# A nanobody against D,D-heptose 1,7-bisphosphate phosphatase

The target is D,D-heptose 1,7-bisphosphate phosphatase from Bacillota: MKVAFLDRDGTINKDYPDEHWRWIRSPEILPGAIEGMQFLNQKGYEIIIVSNQYLIGEGIISLEQYESFTAQLLRLLQKNHVSLLDVFYCPHSRAANCNCCKPNPGLIQQALRKYPDIELSTSFLCGDSQADLGLAENMGLSFYGIRIGKHPIASLKDLALFL

The starting nanobody, numbered sequentially rather than by an antibody scheme, is: QVQLQESGGGLVQAGGSLRLSCAASGRSFSSYYMGWFRQAPGKEREFVATIRRSGDYTYYTDSVKGRFTISRDNAKNTVYLQMNSLKPDDTAVYYCAAMRFFPNVRLWFKLIAYWGQGTQVTVSS

Computed backbone of the complex, before any changes:
């Protein structure tokens, strides 16, 4: 199974400063994100979201706020005919030094345990942060960076230039 | 839009077998994850099994692993649940579901795209 591992904030939906997240109730989809995810499905990629959600452990947002935001994101994806295999996230504060906070490998390792037929050599990670790049390096994944890395892309739809 | 209709439920003795079928009508059956859920009297609807769009990967709740097999035929727009070594605890209404997301009982259950009508399975001791 080939997988597109996608970061959430700054890759699929708009990101915000940490304190601003207190007031955000619903996702704003980034330009090109839906088109890119539809392309990935059409190319036979399963899509898995991997995200750091340290604001939960730091008390900026509650688990309920995260779950409500996630449910709304998934409804928008469903409405736009995007299929998603799973979501993995790290809820721990940055001070917790957990294994699942990117660039640590824990989120990808959780995915591999649940889906042992994932083939990392045909899979890739796309994200907008150094944590995503570091996770890809730690797992030996190909990486496509939203405005970061050696050959940055502007949006998820630009993956069509490489895949 | 997909419409789902289950069949193959009934009464069976413990240790017996049943095969459930779910016929889908409408467009894009092959673009959905398909799954089976069940609801016993007085309980919440629970995940049983799911199958990827290509049919090459299946996932089961622990209580049915090794006994139940989910399969799909995209040419016939049909998903199946073969239930072997049935136990009284398997007694429930079984629902077929079309999903764009892999099931998560707490979150994804409310996001099922289409539900079937359900078929009763009763396992007598």
């Amino acid at each position: 199974m080939k997988v597109a591992f996608l970061d959430r904030d700054g890759t699929i939906n708009k990101d915000y400063p940490d304190e601003h997240w207190r007031w955000i109730r619903s996702p704003e989809i980034l330009p090109g994100a839906i088109e890119g995810m539809q392309f990935l499905n059409q190319k036979g990629y399963e899509i898995i979201i991997v995200s750091n959600q340290y604001l939960i452990g730091e008390g900026i947002i509650s688990l309920e706020q995260y779950e409500s935001f996630t449910a709304q994101l998934l409804r928008l994806l469903q409405k736009n005919h995007v299929s998603l295999l799973d979501v993995f996230y790290c809820p721990h504060s940055r001070a917790a030094n957990c294994n699942c906070c990117k660039p640590n490998p824990g989120l990808i390792q959780q995915a591999l345990r649940k889906y042992p037929d994932i083939e990392l050599s045909t899979s890739f990670l796309c994200g907008d942060s150094q944590a995503d790049l570091g996770l890809a390096e730690n797992m030996g994944l190909s990486f496509y960076g939203i405005r970061i890395g050696k050959h940055p892309i502007a949006s998820l739809k630009d993956l069509a230039l490489f895949l | 839009q997909v419409q789902l209709q289950e069949s193959g439920g009934g009464l069976v003795q413990a240790g017996g077998s049943l095969r459930l079928s779910c016929a889908a009508s409408g467009r894009s059956f092959s673009s959905y994850y398909m799954g089976w859920f069940r609801q016993a009297p007085g309980k919440e609807r629970e995940f049983v099994a799911t199958i990827r769009r290509s049919g090459d990967y299946t996932y089961y709740t622990d209580s049915v692993k090794g006994r139940f097999t989910i399969s799909r035929d995209n040419a016939k727009n049909t998903v199946y649940l073969q239930m072997n070594s049935l136990k009284p605890d398997d007694t429930a209404v079984y629902y077929c579901a079309a999903m764009r997301f892999f099931p998560n009982v707490r979150l994804w259950f409310k996001l099922i795209a289409y539900w079937g009508q359900g078929t009763q399975v009763t396992v007598s001791s």

All structures and binding effects here are computed, not measured, and may be mistaken.

## CDR3 and CDR1 at the target surface

Carrying Pro103→Gln in CDR3, the binder is predicted to attach to the target more firmly. The starting design cannot be placed reliably, whereas the variant settles with Gln103 against the target's Asp86 and Lys114. Glutamine may suit these charged neighbours, or removing proline may free the loop's backbone to fit. This variant becomes the parent sequence, on which the next mutation is made.

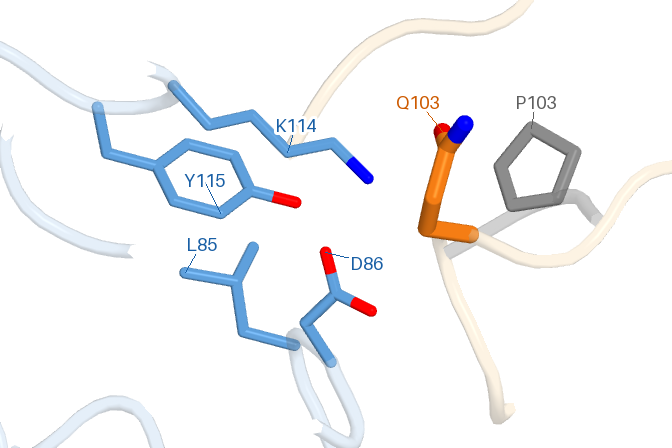
Pro103→Gln, with the old side chain in gray, the new one in orange, and target residues Leu85, Asp86, Lys114 and Tyr115 in blue. Throughout, dashed lines are the polar contacts of just the one model drawn; the text counts only contacts that most of the models share.

Predicted binding after Tyr33→Asp in CDR1 is far worse than that of the parent sequence. Tyr33 lies along the target's Ser83, Leu84 and Leu85, and hydrogen-bonds to Glu46 and the Leu85 backbone. With aspartate, no dependable complex emerges. The likely cause is losing a ring that both covers this stretch and holds out a hydroxyl, perhaps compounded by repulsion from Glu46. Tyr33 stays.

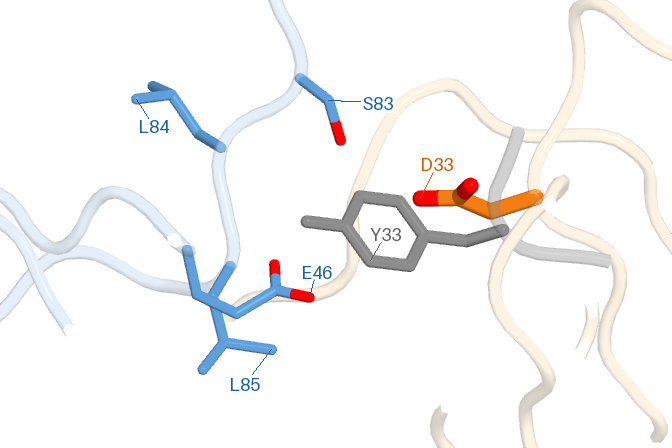
Tyr33→Asp beside target residues Glu46, Ser83, Leu84 and Leu85.

Introduced into CDR1, Ser31→Asn is a neutral change for modelled binding. Both residues hydrogen-bond to the target's Ser83 through their backbone, which probably explains why the swap matters little. The parent sequence keeps serine.

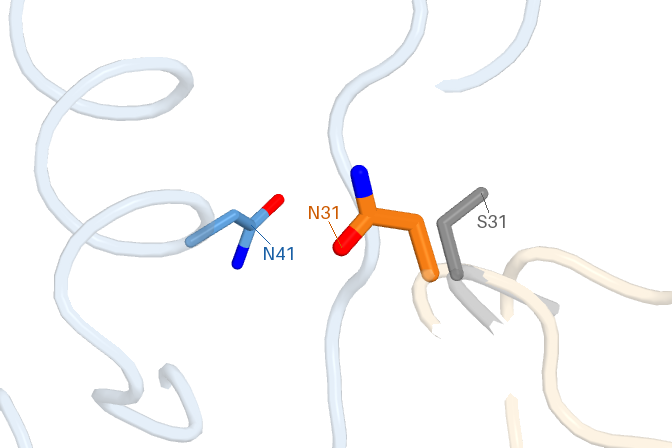
Ser31→Asn, shown with the target's Asn41.

## Around the target's Glu46 and Leu84

With Arg53→Tyr/Ile112→Arg, the binder is expected to attach far less firmly. In CDR2, Arg53 forms a salt bridge with the target's Glu46, hydrogen-bonds to the Tyr45 backbone and rests on Ser83. The binder's Ile112, in CDR3, only grazes target Gln78. The variant has no clear placement and is dropped. Arg53 has more to lose, but this trial cannot separate the mutations.

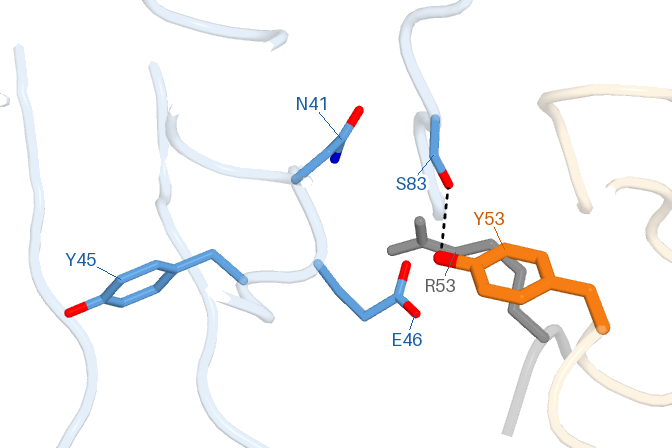
Arg53→Tyr among target residues Asn41, Tyr45, Glu46 and Ser83.

Computed binding after Phe101→Ser in CDR3 falls far below that of the parent sequence. Phe101 sits against the target's Leu74, Leu84, Asp86 and Val87, a mostly hydrophobic patch. Small, polar serine presumably cannot cover that surface as the ring does, and the binder no longer finds a convincing position. Phe101 is retained.

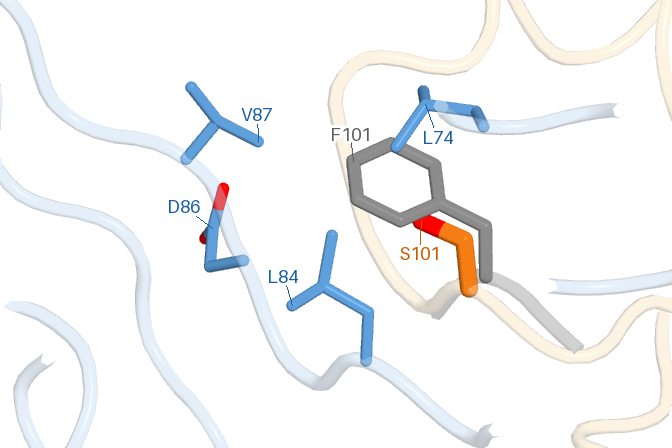
Phe101→Ser with target residues Leu74, Leu84, Asp86 and Val87.

Introduced together, Ser31→Tyr/Arg53→Ser/Arg100→Met are a large setback for predicted binding. In the parent sequence, Ser31 bonds to target Ser83 and Arg53 pairs with target Glu46. Arg100, in CDR3, lies along the target's Gln78, His81 and Ser83, hydrogen-bonding to Ser83 and to the backbones of His81 and Leu84. The variant yields no trustworthy complex and is set aside. Losing the arginines' polar contacts is a plausible cause, though no single mutation can be blamed.

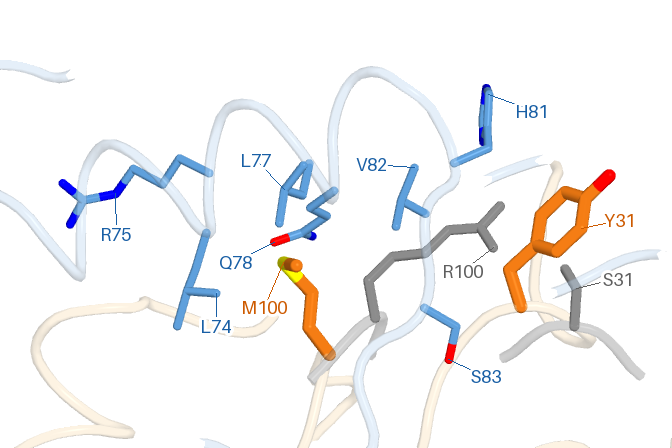
Arg100→Met and Ser31→Tyr, with target residues including Gln78, His81, Val82 and Ser83.

Carrying Arg53→Ala alone, the binder is predicted to hold the target far less firmly. Alanine can neither pair with the target's Glu46 nor reach the Tyr45 backbone, and the binder's position becomes uncertain. This isolates Arg53, which stays, and suggests that its loss could suffice to explain the tyrosine and serine variants too.

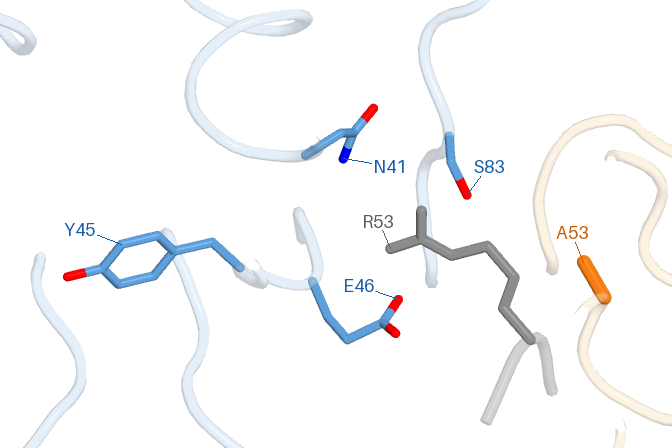
Arg53→Ala near target residues Asn41, Tyr45, Glu46 and Ser83.

Modelled binding after Arg52→Tyr/Trp108→Tyr/Ile112→Val is better than that of the parent sequence. In CDR2, position 52 gives up a salt bridge to target Asp117 but stays against Met1 and Leu85, and the tyrosine now touches and hydrogen-bonds to Glu46. In CDR3, Tyr108 meets the target's Ala71 and Leu74, where the bulkier tryptophan has no lasting contact. Val112, like isoleucine, just brushes target Gln78.

Neighbours shift as well. The binder's Tyr57 gains contact with target Met1 and hydrogen bonds to Asp117, while Ser31 loses its bond to target Ser83, and Tyr33 its contact with Ser83 and its bond to the Leu85 backbone. The new tyrosine contacts may outweigh these losses, but the credit belongs to the set, and all three mutations are carried forward.

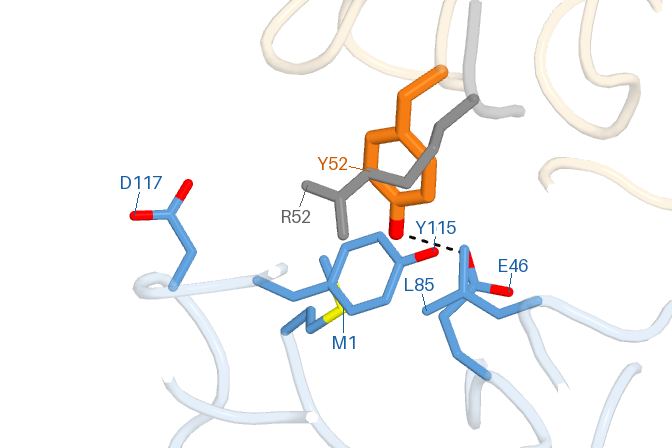
Arg52→Tyr with target residues Met1, Glu46, Leu85, Tyr115 and Asp117.

## The target helix around Arg75

Introduced into CDR3, Lys110→Asp is a large improvement for predicted binding. Lysine has no stable partner on the target, whereas aspartate forms a salt bridge with its Arg75. Nearby, the binder's Arg100 and the Val112 backbone gain hydrogen bonds to target Gln78, and Arg100 also meets target Val82. Matching the helix's positive charge seems to seat more of the loop. Asp110 joins the parent sequence.

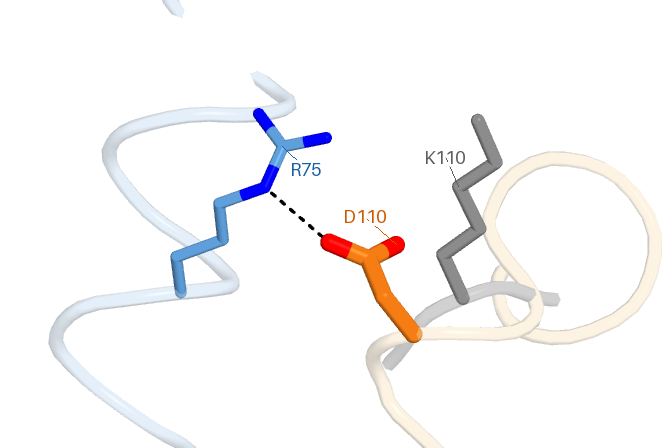
Lys110→Asp and the target's Arg75.

With Asp110→Ser/Leu111→Ile, the binder is expected to attach much less firmly. Ser110 only skims target Arg75, so the salt bridge is gone. Ile111 does what leucine does, resting on the target's Leu74 and Arg75 and bonding through its backbone to Gln78. Elsewhere, Arg100 loses its bond to target Gln78 and Arg53 its packing against target Glu46, although Gln103 gains a backbone bond with target Leu85. The missing charge is the likeliest cause, but an effect of isoleucine is not excluded. Neither mutation is kept.

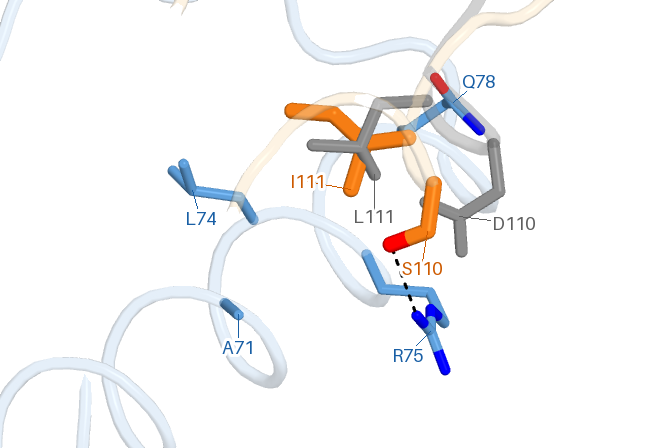
Leu111→Ile and Asp110→Ser beside target residues Ala71, Leu74, Arg75 and Gln78.

## The target's acidic side and the loop around Ser83

Predicted binding after Arg53→Gly/Tyr57→Asp is far weaker than that of the parent sequence. Arg53 supplies the salt bridge to target Glu46, while Tyr57 lies against the target's Met1, Tyr115, Pro116 and Asp117, bonding to both the side chain and backbone of Asp117. The variant cannot be positioned with confidence and is discarded. Besides stripping away large side chains, it makes CDR2 more negative beside acidic target residues, which probably adds to the cost.

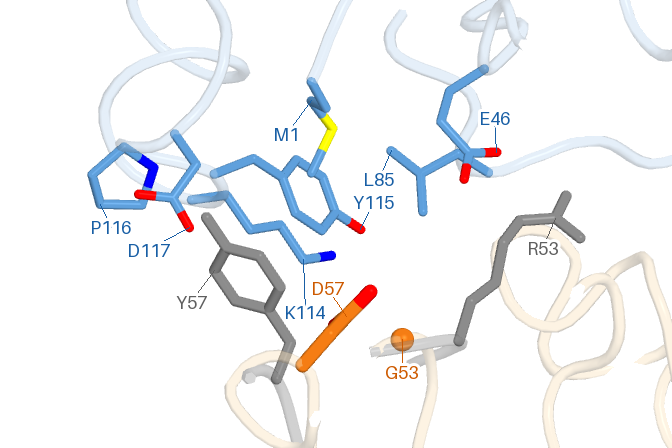
Tyr57→Asp and Arg53→Gly laid onto the earlier design's pose, with target residues including Met1, Glu46, Tyr115, Pro116 and Asp117.

In this binder, Tyr33→Asn/Arg100→Gly is a major setback for computed binding. Tyr33 bonds to target Glu46 and covers Leu84 and Leu85. Arg100 bonds to target Gln78, runs along His81, Val82 and Ser83, and pairs backbone to backbone with Leu84. No reliable arrangement remains with the shorter residues. Lost packing could explain this, as could glycine loosening the backbone pairing. The parent sequence stands.

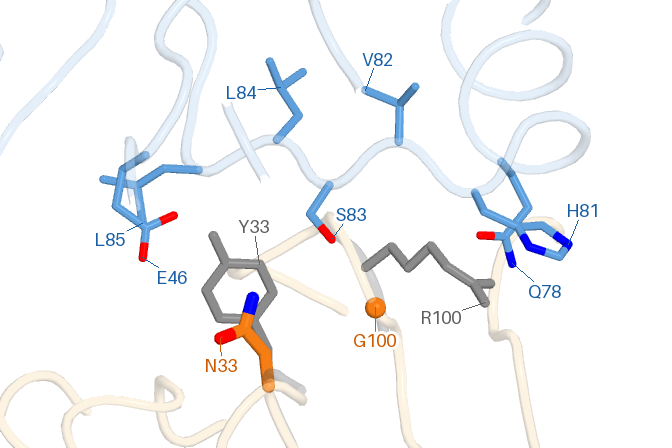
Arg100→Gly and Tyr33→Asn overlaid on the earlier design's pose, with the target's Glu46, Gln78 and His81 through Leu85.

Carrying Tyr33→Lys/Asp56→Tyr/Arg100→His, the binder is predicted to attach far less firmly. Tyr33 and Arg100 start with the contacts just described, while Asp56, in CDR2, sits near the like-charged target Asp117. The variant has no settled binding position and is not kept. Lysine could in principle pair with target Glu46, but it lacks tyrosine's flat ring, and histidine lacks arginine's reach. These changes may mask any benefit from removing the charge at 56.

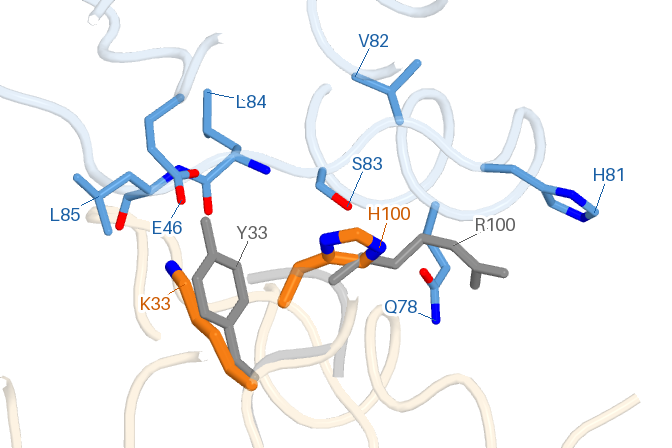
Arg100→His and Tyr33→Lys placed on the earlier design's pose, with the target's Glu46, Gln78 and His81 through Leu85.

Modelled binding after Asp56→Gly/Val105→Ala is better than that of the parent sequence. Gly56 makes no lasting target contact, but it removes the negative charge near target Asp117. Position 105, in CDR3, has no steady partner before or after, and the binder's Gln103 loses a hydrogen bond to target Lys114. Relief of repulsion is a reasonable inference, though the contacts cannot show what Ala105 contributes. Both mutations are carried forward.

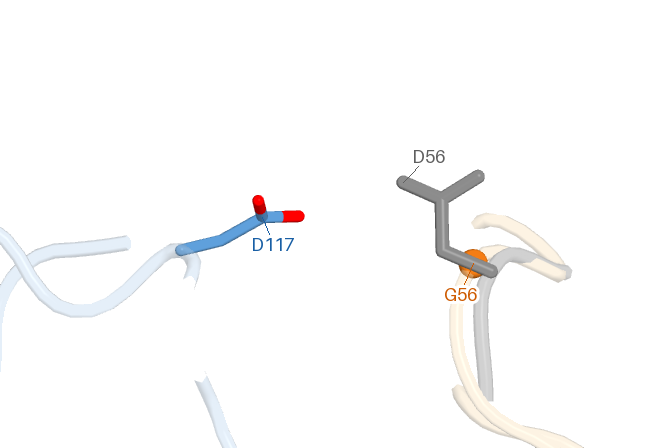
Asp56→Gly and the target's Asp117.

## The target's Glu46 and the patch around Leu74

Introduced into this binder, Arg53→Trp/Phe101→Leu is a severe setback for predicted binding. Arg53 pairs with target Glu46, and Phe101 now nestles against the target's Leu74, Leu77, Gln78 and Leu84. The variant gives no credible complex and is dropped. Tryptophan lacks the positive charge, like every other replacement tried at 53, so it remains unclear whether leucine alone would be tolerated at 101.

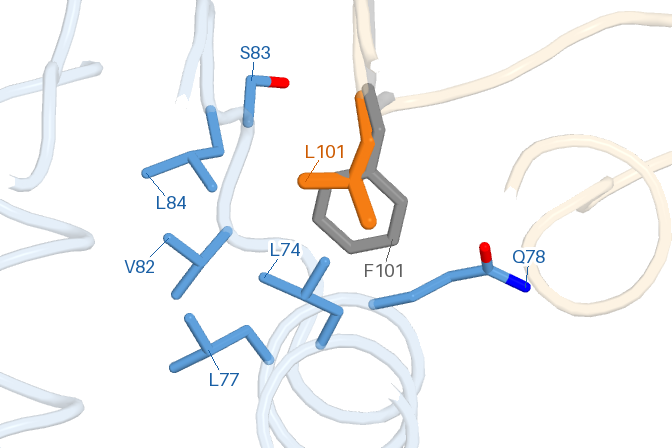
Phe101→Leu among target residues including Leu74, Leu77, Gln78 and Leu84.

With Tyr52→Asp/Arg100→Phe/Phe101→Leu, the binder is expected to hold on far less firmly. Aspartate replaces a ring that touches the target's Met1 and Leu85 and bonds to its acidic Glu46. Phenylalanine cannot reproduce the side-chain hydrogen bonding of Arg100, whose partners are now target Gln78 and His81. Leucine offers less surface to the hydrophobic patch. Any of these could explain why the binder loses its defined position, and none is kept.

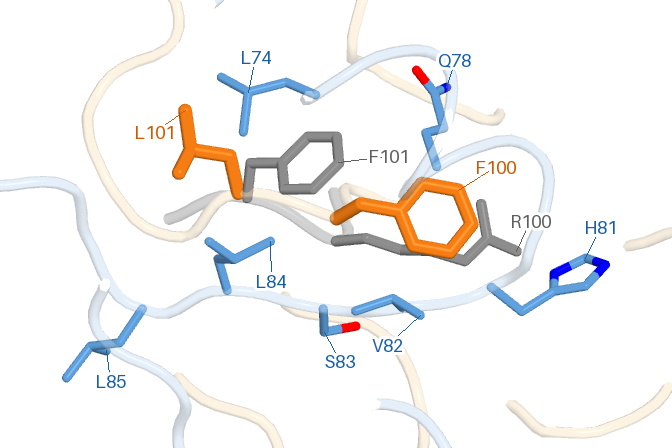
Arg100→Phe and Phe101→Leu with the target's Leu74, Gln78 and His81 through Leu85.

## The interface as a whole

The best design carries Arg52→Tyr/Asp56→Gly/Pro103→Gln/Val105→Ala/Trp108→Tyr/Lys110→Asp/Ile112→Val. It is predicted to bind far better than the starting design, through a confidently modelled interface.

Its sequence is: QVQLQESGGGLVQAGGSLRLSCAASGRSFSSYYMGWFRQAPGKEREFVATIYRSGGYTYYTDSVKGRFTISRDNAKNTVYLQMNSLKPDDTAVYYCAAMRFFQNARLYFDLVAYWGQGTQVTVSS

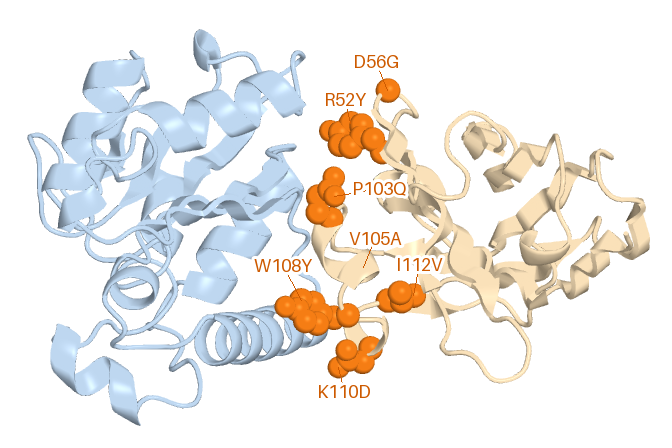
The whole final complex, with the target in pale blue, the binder in pale orange, and side chains that differ from the start as orange spheres.

The predictions favor a CDR3 that pairs its backbone with target Leu84 at binder positions 100 and 102, and sets a large hydrophobic side chain, Phe101, against the target's Leu74, Leu77 and Leu84. They prefer glutamine to proline at 103, and strongly favor an acid at 110 facing target Arg75, with Tyr108 and Leu111 resting on the same helix. A long hydrogen-bond donor, Arg100, also appears valuable, although it is only ever replaced alongside other residues.

Toward the target's Glu46, the predictions favor tyrosine at 33 and positively charged arginine at 53, each supported by a single mutation. The binder's Tyr52 and Tyr57 extend this surface toward target Met1 and Asp117, with a small, uncharged residue at 56, though the evidence there comes from combined mutations. What the predictions disfavor is acidic side chains near target Glu46 or Asp117, small polar replacements for the rings at 33 and 101, and loss of the salt bridge at either 53 or 110.